# Antibody Fv design against a Leptotrichia GCN5-related N-acetyltransferase

Target, a GCN5-related N-acetyltransferase from Leptotrichia: MKGIYSIFCEKEFIGIIQKIRKERDNIHIGRFLINPELTGRGLGKRALIEFINLIFQDEDVNSITLNVFDYNAGAKKLYEKVGFKVVNVTENPMKKYMMIMKKGEK

Starting Fv, numbered sequentially along each chain: VH: EVKLVESGPELKKPGETVKISCKASGFISNAFEMNWVKQAPGKGLKWMGWIESFYGIPTYADDFKGRFAFSLETSASTAYLQINNLKNEDTATYFCARKELVGGGNFYWGQGTTLTVSS VL: DIVMTQAPATLSVTPGDRVSLSCRASQSVYDLLYWYQQKSHESPRLLLKYVDELISGIPSRFSGSGSGSDFTLTINSVEPEDVGMYYCQNNDEDGSTFGGGTKLEIK

In silico complex, binder last:
Amino acid sequence: MKGIYSIFCEKEFIGIIQKIRKERDNIHIGRFLINPELTGRGLGKRALIEFINLIFQDEDVNSITLNVFDYNAGAKKLYEKVGFKVVNVTENPMKKYMMIMKKGEK
Amino acid sequence: EVKLVESGPELKKPGETVKISCKASGFISNAFEMNWVKQAPGKGLKWMGWIESFYGIPTYADDFKGRFAFSLETSASTAYLQINNLKNEDTATYFCARKELVGGGNFYWGQGTTLTVSS
Amino acid sequence: DIVMTQAPATLSVTPGDRVSLSCRASQSVYDLLYWYQQKSHESPRLLLKYVDELISGIPSRFSGSGSGSDFTLTINSVEPEDVGMYYCQNNDEDGSTFGGGTKLEIK
């Protein structure tokens, strides 16, 4: 439940992803970082999709949330393509979107 | 054995610049966030921000935007805190604190660098 | 920004006492709550991570509880070496905040 998970592809470390249980039925993705030397190969997208699928295998979980800063438009676009939708915006100190994916919606 | 060793005490005058180093050894992973924490004499811990190891992008707490700069020299396993245009209120002990992003998410602390700014 | 408020500011106790230190967040920090001990002229020492996970090497008399925005550090039977400052810390993907600290001292 708690902590930061390491992501490997064929024994090679490619990044980390943090799983945080906000509620019994909600998992929040905190840190999601991919080794910059491996970008451009779609590994971040594949890792995210695989992690989402693993999260939703827990029958108690109905939604996944994450945050993304406005200045990180690339990540926001990726999250939208994967199936996340914006549900809240905060403006302080910097503009940040909270996004959600509900089980069964993509 | 993991260890963070900070540079030695600094005595400076207002208007000067200081650069504090934090050298890491014994860590098996390069996935971390190097935090900087200020503790003024007799005061509590105040988070200044961090620099993350993946992209080298710093994040500064509001009170530390401007005169403060974080950097990493990965070839030397060393993080730096630079403070420009020093002021008397910069007198404090500065800690580096490394959050590991692999292996349980523990924090490891340097011994602290004492900075005294006086005319 | 999240504000972490610790109470009491100072706690004077007798060895053997069971004591509780409060940490309250201005908004929910879920289970992303850490506890530190700092002895005079030393670096902070991590006691607990994720509210209640005891760090290897920390005595079992230390325990943590709470969730969301209200957390407690408990020392089941205070020993003289426990004198020092105690800080709570929130840490998430956006940053970190420390509480103002509680000073623990022996009567």
């Amino acid at each position: 439940m708690k902590g930061i998970y390491s992501i490997f592809c064929e024994k090679e470390f490619i990044g980390i992803i943090q799983k945080i249980r906000k509620e019994r039925d909600n998992i929040h993705i905190g840190r999601f970082l991919i080794n910059p030397e491996l970008t451009g190969r779609g590994l971040g997208k594949r890792a995210l999709i695989e992690f989402i699928n693993l999260i939703f295998q827990d029958e108690d979980v109905n939604s996944i949330t994450l945050n993304v800063f406005d200045y990180n438009a690339g990540a926001k676009k990726l999250y939208e393509k994967v199936g996340f939708k914006v549900v809240n915006v905060t403006e302080n100190p910097m503009k940040k979107y909270m996004m959600i994916m509900k089980k069964g919606e993509k | 054995e993991v260890k963070l060793v900070e540079s030695g005490p600094e005595l400076k005058k207002p208007g000067e610049t200081v650069k504090i180093s934090c050298k890491a050894s014994g860590f098996i992973s390069n996935a971390f966030e190097m935090n900087w924490v200020k503790q003024a004499p007799g005061k509590g811990l105040k988070w200044m921000g961090w620099i993350e190891s993946f992209y080298g992008i710093p994040t500064y707490a509001d009170d530390f935007k401007g005169r403060f700069a974080f950097s990493l020299e990965t070839s030397a396993s060393t993080a730096y805190l630079q403070i420009n245009n020093l002021k008397n209120e910069d007198t404090a002990t500065y800690f580096c604190a490394r959050k590991e992003l692999v292996g349980g998410g523990n924090f490891y602390w340097g011994q602290g660098t004492t900075l005294t700014v006086s005319s | 920004d999240i504000v972490m408020t610790q109470a009491p500011a100072t706690l004077s106790v007798t060895p053997g006492d069971r004591v509780s230190l409060s940490c309250r967040a201005s908004q929910s920090v879920y289970d992303l709550l850490y506890w530190y001990q700092q002895k005079s002229h030393e670096s902070p020492r991590l006691l607990l991570k994720y509210v209640d996970e005891l760090i290897s090497g920390i005595p079992s008399r230390f325990s943590g509880s709470g969730s969301g925005s209200d957390f407690t550090l408990t020392i089941n039977s205070v020993e003289p070496e426990d004198v020092g400052m105690y800080y709570c810390q929130n840490n998430d993907e956006d940053g970190s905040t420390f509480g103002g600290g509680t000073k623990l001292e022996i009567k």

All structures and effects on binding described here are computational predictions, not measurements.

## VL D52E

VL D52E, in CDR-L2, leaves predicted affinity about level with the starting design. The longer acid loses the salt bridge to target Lys2, and VL Tyr50 loses its backbone hydrogen bond there, so neither bond seems essential. The start remains the working design.

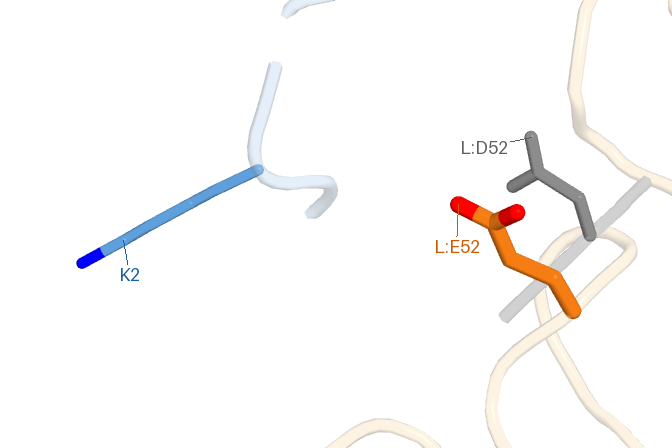
VL D52E near target Lys2, with the old side chain gray, the new one orange and target residues blue. Each close-up shows one of several predicted models, with close polar atoms joined by dashes; the description keeps to bonds found in a majority of the models.

## VH F54G, VL E53W and VL D94M

Together, VH F54G, VL E53W and VL D94M underperform in silico and are dropped. In CDR-H2, glycine gives up Phe54's broad packing against target Phe13, Gly15, Ile16 and Leu33 through Pro36. VL Met94 trades a salt bridge with target Lys96 for packing, while VL Trp53 finds no steady partner. Either loss could explain the result.

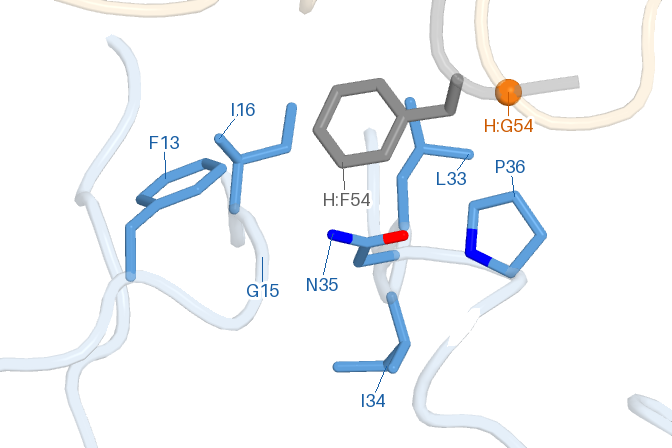
VH F54G with target Phe13, Gly15, Ile16 and Leu33 through Pro36.

## VH G103F

Predicted affinity holds steady with VH G103F, which is not kept. The added CDR-H3 ring only grazes target Ile4 and Ser6, probably burying too little surface to matter.

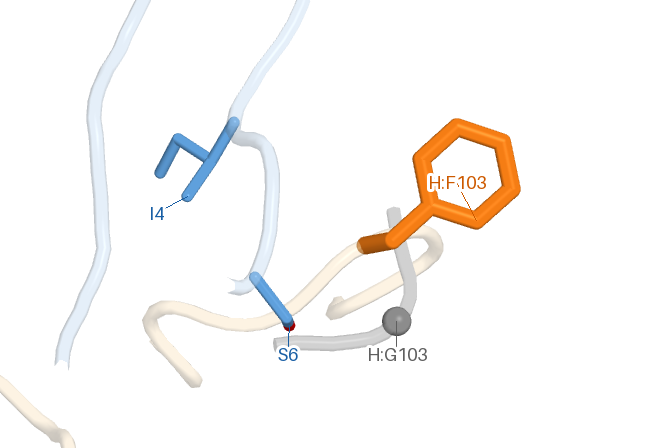
VH G103F with target Ile4 and Ser6.

## VL Y50R

The CDR-L2 mutant VL Y50R performs much like the working design in silico and is set aside. Arginine still lies against target Lys2, but Tyr50's backbone hydrogen bond and Gly3 contact disappear, as does the VL Asp52 salt bridge. Again, the bonds to Lys2 look dispensable.

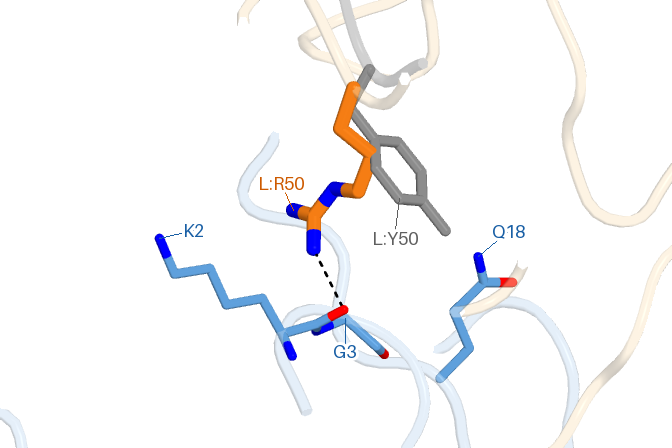
VL Y50R with target Lys2, Gly3 and Gln18.

## VH V102F, VL D31Q and VL N91S

With VH V102F, VL D31Q and VL N91S, predicted affinity falls, and the mutant is discarded. The original residues touch target Phe13, Lys2 and Arg31, respectively, the last through a hydrogen bond. The new complex cannot be modelled reliably, so contacts cannot identify the cause.

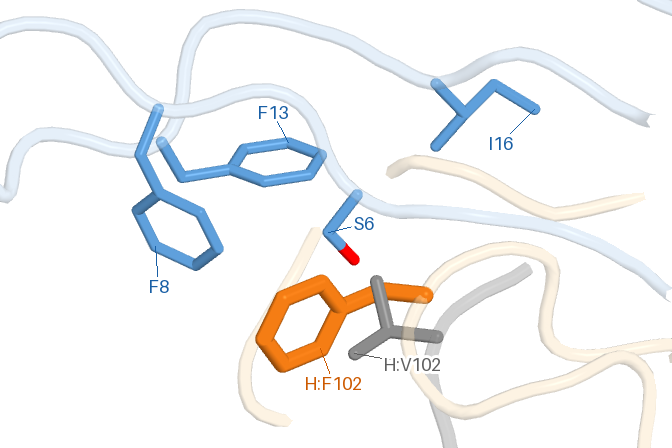
VH V102F with target Ser6, Phe8, Phe13 and Ile16.

## VH L101I and VL D94N

Pairing VH L101I with VL D94N makes predicted affinity fall sharply, and neither is kept. Isoleucine moves the branch point of a CDR-H3 side chain that packs against target Arg31, and asparagine removes the charge paired with target Lys96. Either could be costly, but there is no dependable structure to check.

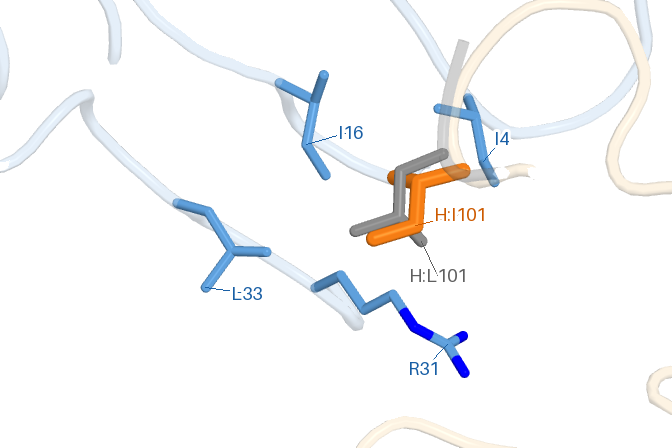
VH L101I with target Ile4, Ile16, Arg31 and Leu33.

## VH E33Q and VL E53Q

The double mutant VH E33Q, VL E53Q underperforms heavily in silico and is dropped. Its placement on the target is uncertain. In the working design, Glu33 of CDR-H1 forms a salt bridge with target Arg31, whereas VL Glu53 only brushes target Lys2. Neutralizing Glu33 is therefore the likelier cause, though it is not tested alone.

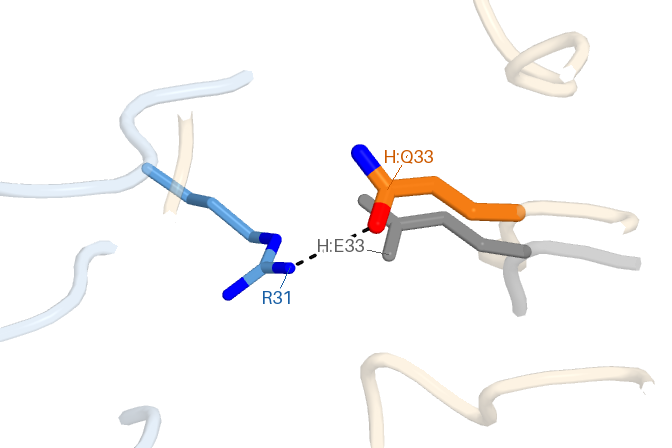
VH E33Q with target Arg31.

## VH F54Y

VH F54Y makes no appreciable difference to predicted affinity, so phenylalanine stays. Tyrosine keeps the packing on target Leu33 through Pro36 while losing Phe13, Gly15 and Ile16. This suggests that the retained stretch is what the ring mainly needs.

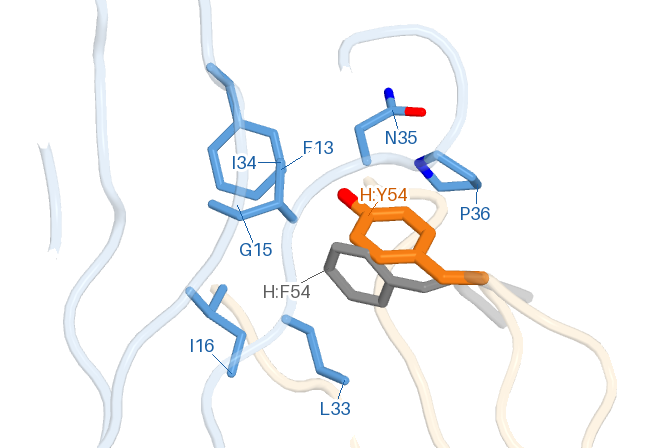
VH F54Y with target Phe13, Gly15, Ile16 and Leu33 through Pro36.

## VL D94E

With VL D94E, in CDR-L3, predicted affinity rises. Glutamate preserves the salt bridge to target Lys96 and also packs against that residue. The extra methylene plausibly lets the side chain lie along the lysine without sacrificing charge pairing. This mutant becomes the working design.

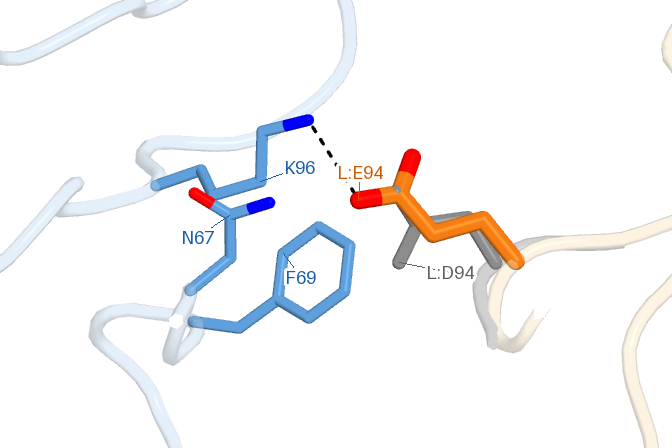
VL D94E with target Asn67, Phe69 and Lys96.

## VL D31A and VL E93Q

Combining VL D31A and VL E93Q lowers predicted affinity, and both are left out. In CDR-L1, Ala31 packs against target Lys2, which aspartate only skims. In CDR-L3, Gln93 still rests on target Gly30 and Arg31 but loses the hydrogen bond to His28. That bond, or the removal of two negative charges near basic residues, may be responsible.

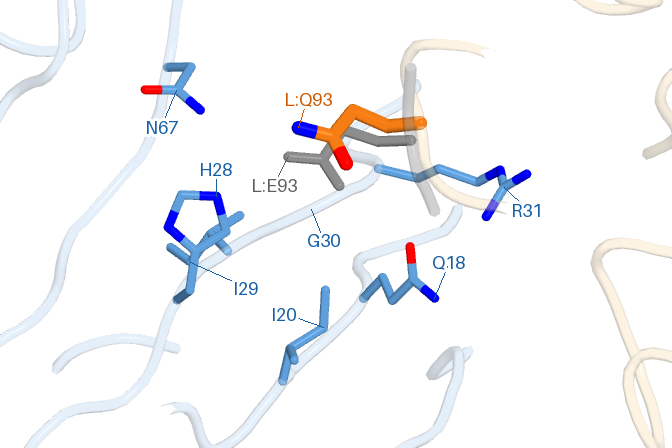
VL E93Q with target Gln18, Ile20, His28 through Arg31, and Asn67.

## VH Y55R, VH L101I and VL Y50V

VH Y55R, VH L101I and VL Y50V bring a steep fall in predicted affinity and are not adopted. No trustworthy arrangement emerges. The changes replace a CDR-H2 tyrosine that packs on target Pro36 and bonds to the Ile34 backbone, a leucine against Arg31, and a tyrosine against Lys2 and Gly3. L101I now appears in two large losses, making it suspect without isolating it.

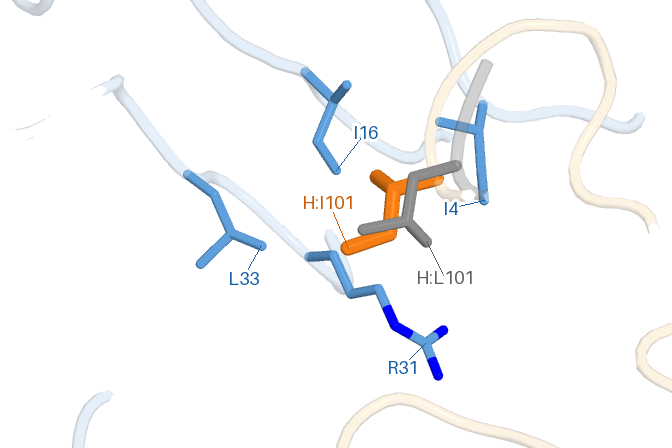
VH L101I with target Ile4, Ile16, Arg31 and Leu33.

## VH F54I, VL Y50Q and VL D52G

The mutant carrying VH F54I, VL Y50Q and VL D52G greatly underperforms in silico and is discarded. VH Ile54 reaches only target Leu33. VL Gln50 still touches target Lys2, but VL Gly52 cannot form the salt bridge. Since earlier mutants lose that bridge without penalty, the missing VH ring is the stronger suspect.

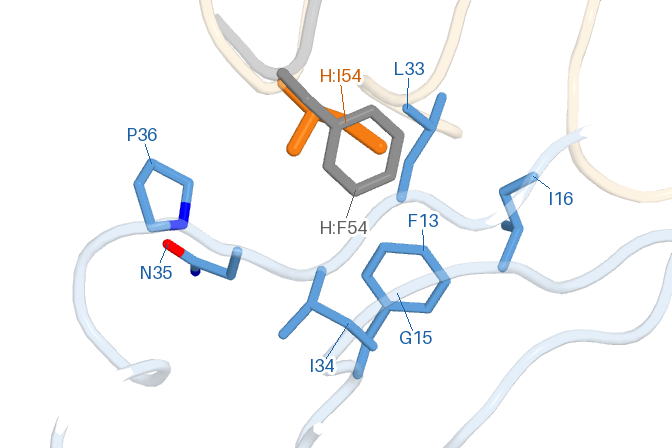
VH F54I with target Phe13, Gly15, Ile16 and Leu33 through Pro36.

## VH I57K and VH K99L

Together, VH I57K and VH K99L outperform the working design in silico and are carried forward. In CDR-H2, Lys57 hydrogen-bonds to target Tyr71, where isoleucine has no steady contact. In CDR-H3, Leu99 touches target Arg31 less than lysine does, but removes a positive charge beside it. The new bond, reduced repulsion or both could account for the gain.

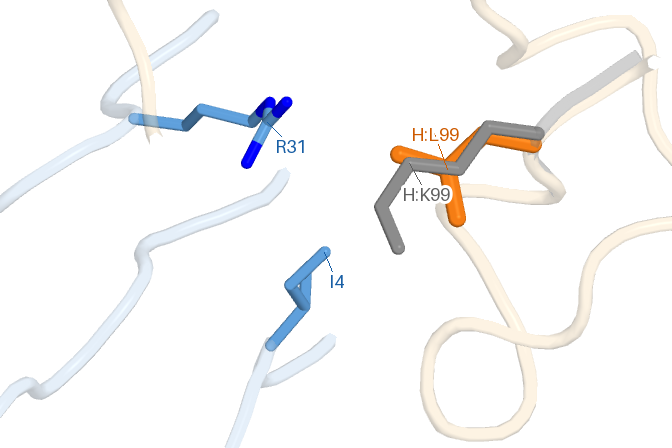
VH K99L with target Ile4 and Arg31.

## VL E93R

Predicted affinity falls with VL E93R, so glutamate stays. Arginine keeps the contact with target Gly30 and bonds to the Asn67 backbone, but loses the His28 hydrogen bond and Arg31 packing. As with the earlier glutamine, both the His28 bond and the negative charge are gone, which suggests this site prefers an acid.

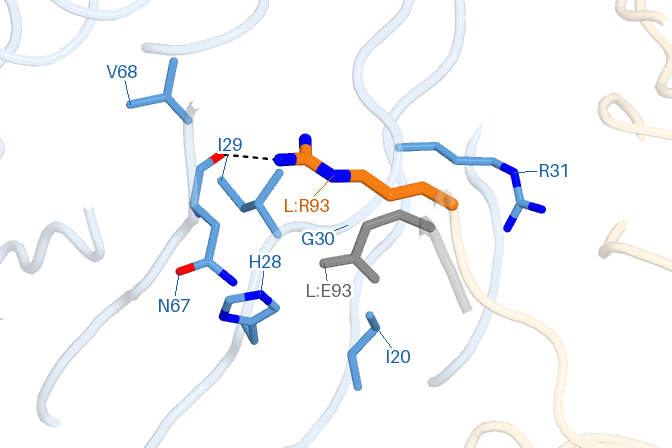
VL E93R with target Ile20, His28 through Arg31, Asn67 and Val68.

## VH L99F, VL Y50T and VL N91D

With VH L99F, VL Y50T and VL N91D, predicted affinity rises, and all three enter the working design. VH Phe99 packs against target Ile4 and Arg31, where leucine makes only glancing contact with Arg31. In CDR-L3, Asp91 turns a hydrogen bond with that arginine into a salt bridge. VL Thr50 keeps the packing and backbone bond at target Lys2 but loses Gly3. Surrounding Arg31 with a ring and another acid is a plausible explanation, although the contributions are not separated.

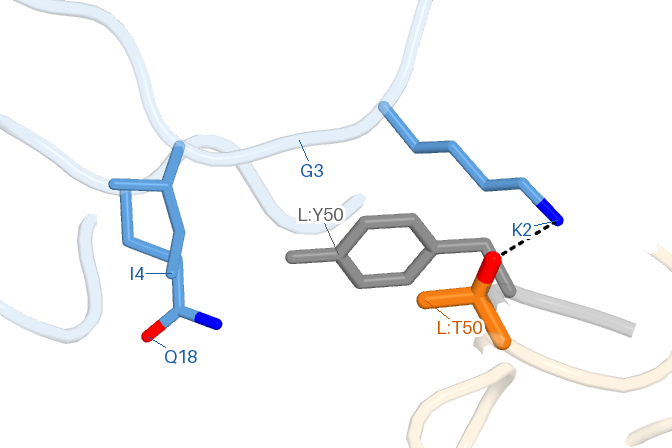
VL Y50T with target Lys2, Gly3, Ile4 and Gln18.

## VH Y55I and VH L101A

The pair VH Y55I and VH L101A underperforms in silico and is not kept. Ile55 loses tyrosine's contact with target Pro36, and Ala101 touches target Ser6 instead of Ile16. VH Phe99 also comes away from target Arg31. New packing elsewhere on target Phe8, Phe13 and Ile16 apparently fails to compensate.

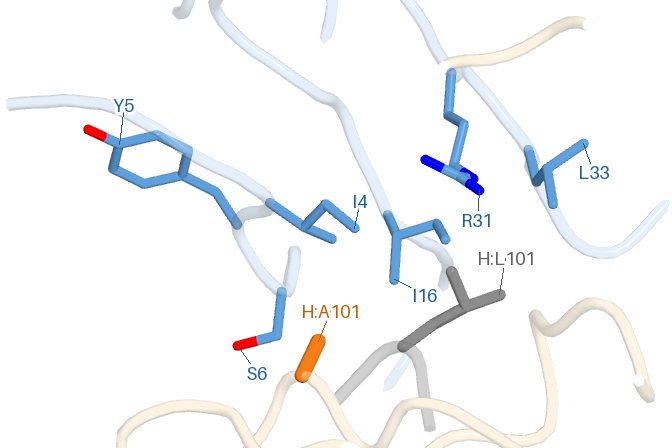
VH L101A with target Ile4, Tyr5, Ser6, Ile16, Arg31 and Leu33.

## Final design

The best design carries VH I57K and K99F with VL Y50T, N91D and D94E. It far outperforms the start in silico, with moderate confidence in the modelled interface.

Final Fv: VH: EVKLVESGPELKKPGETVKISCKASGFISNAFEMNWVKQAPGKGLKWMGWIESFYGKPTYADDFKGRFAFSLETSASTAYLQINNLKNEDTATYFCARFELVGGGNFYWGQGTTLTVSS VL: DIVMTQAPATLSVTPGDRVSLSCRASQSVYDLLYWYQQKSHESPRLLLKTVDELISGIPSRFSGSGSGSDFTLTINSVEPEDVGMYYCQNDDEEGSTFGGGTKLEIK

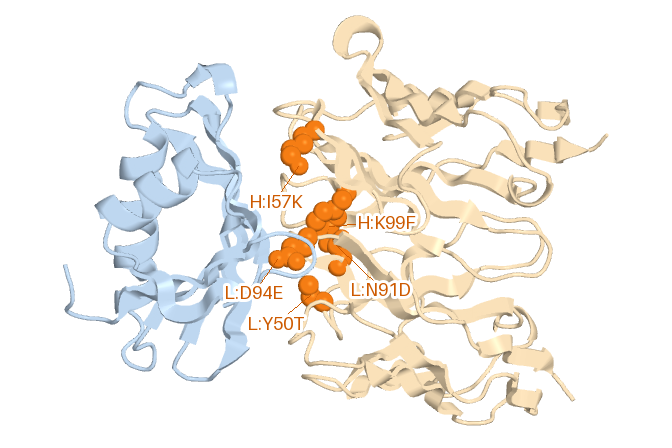
The final complex, with the target pale blue, the binder pale orange and side chains that differ from the start as orange spheres.

## What the predictions favor

The modelled interface centers on target Arg31, on a strand. The predictions favor surrounding it with acids at VH 33 and VL 91 and an aromatic ring, rather than lysine, at VH 99. Glutamate suits VL 93, bonding to target His28, and VL 94, where it pairs with Lys96 and, in the final design, packs on Phe69.

Target Leu33 through Pro36 favors phenylalanine or tyrosine at VH 54, with VH Tyr55 alongside. VH Leu101 and Val102 cover target Ile16 and Phe13, and VH Lys57 reaches Tyr71. The VL 50 and 52 contacts around target Lys2 appear more forgiving.

The predictions argue against a positive charge at VL 93, neutralizing the acids that face target Arg31 or Lys96, and replacing VH Leu101 or the CDR-H2 rings with nonaromatic alternatives. Most of these preferences rest on combined changes; only D94E and E93R show a gain or loss on their own.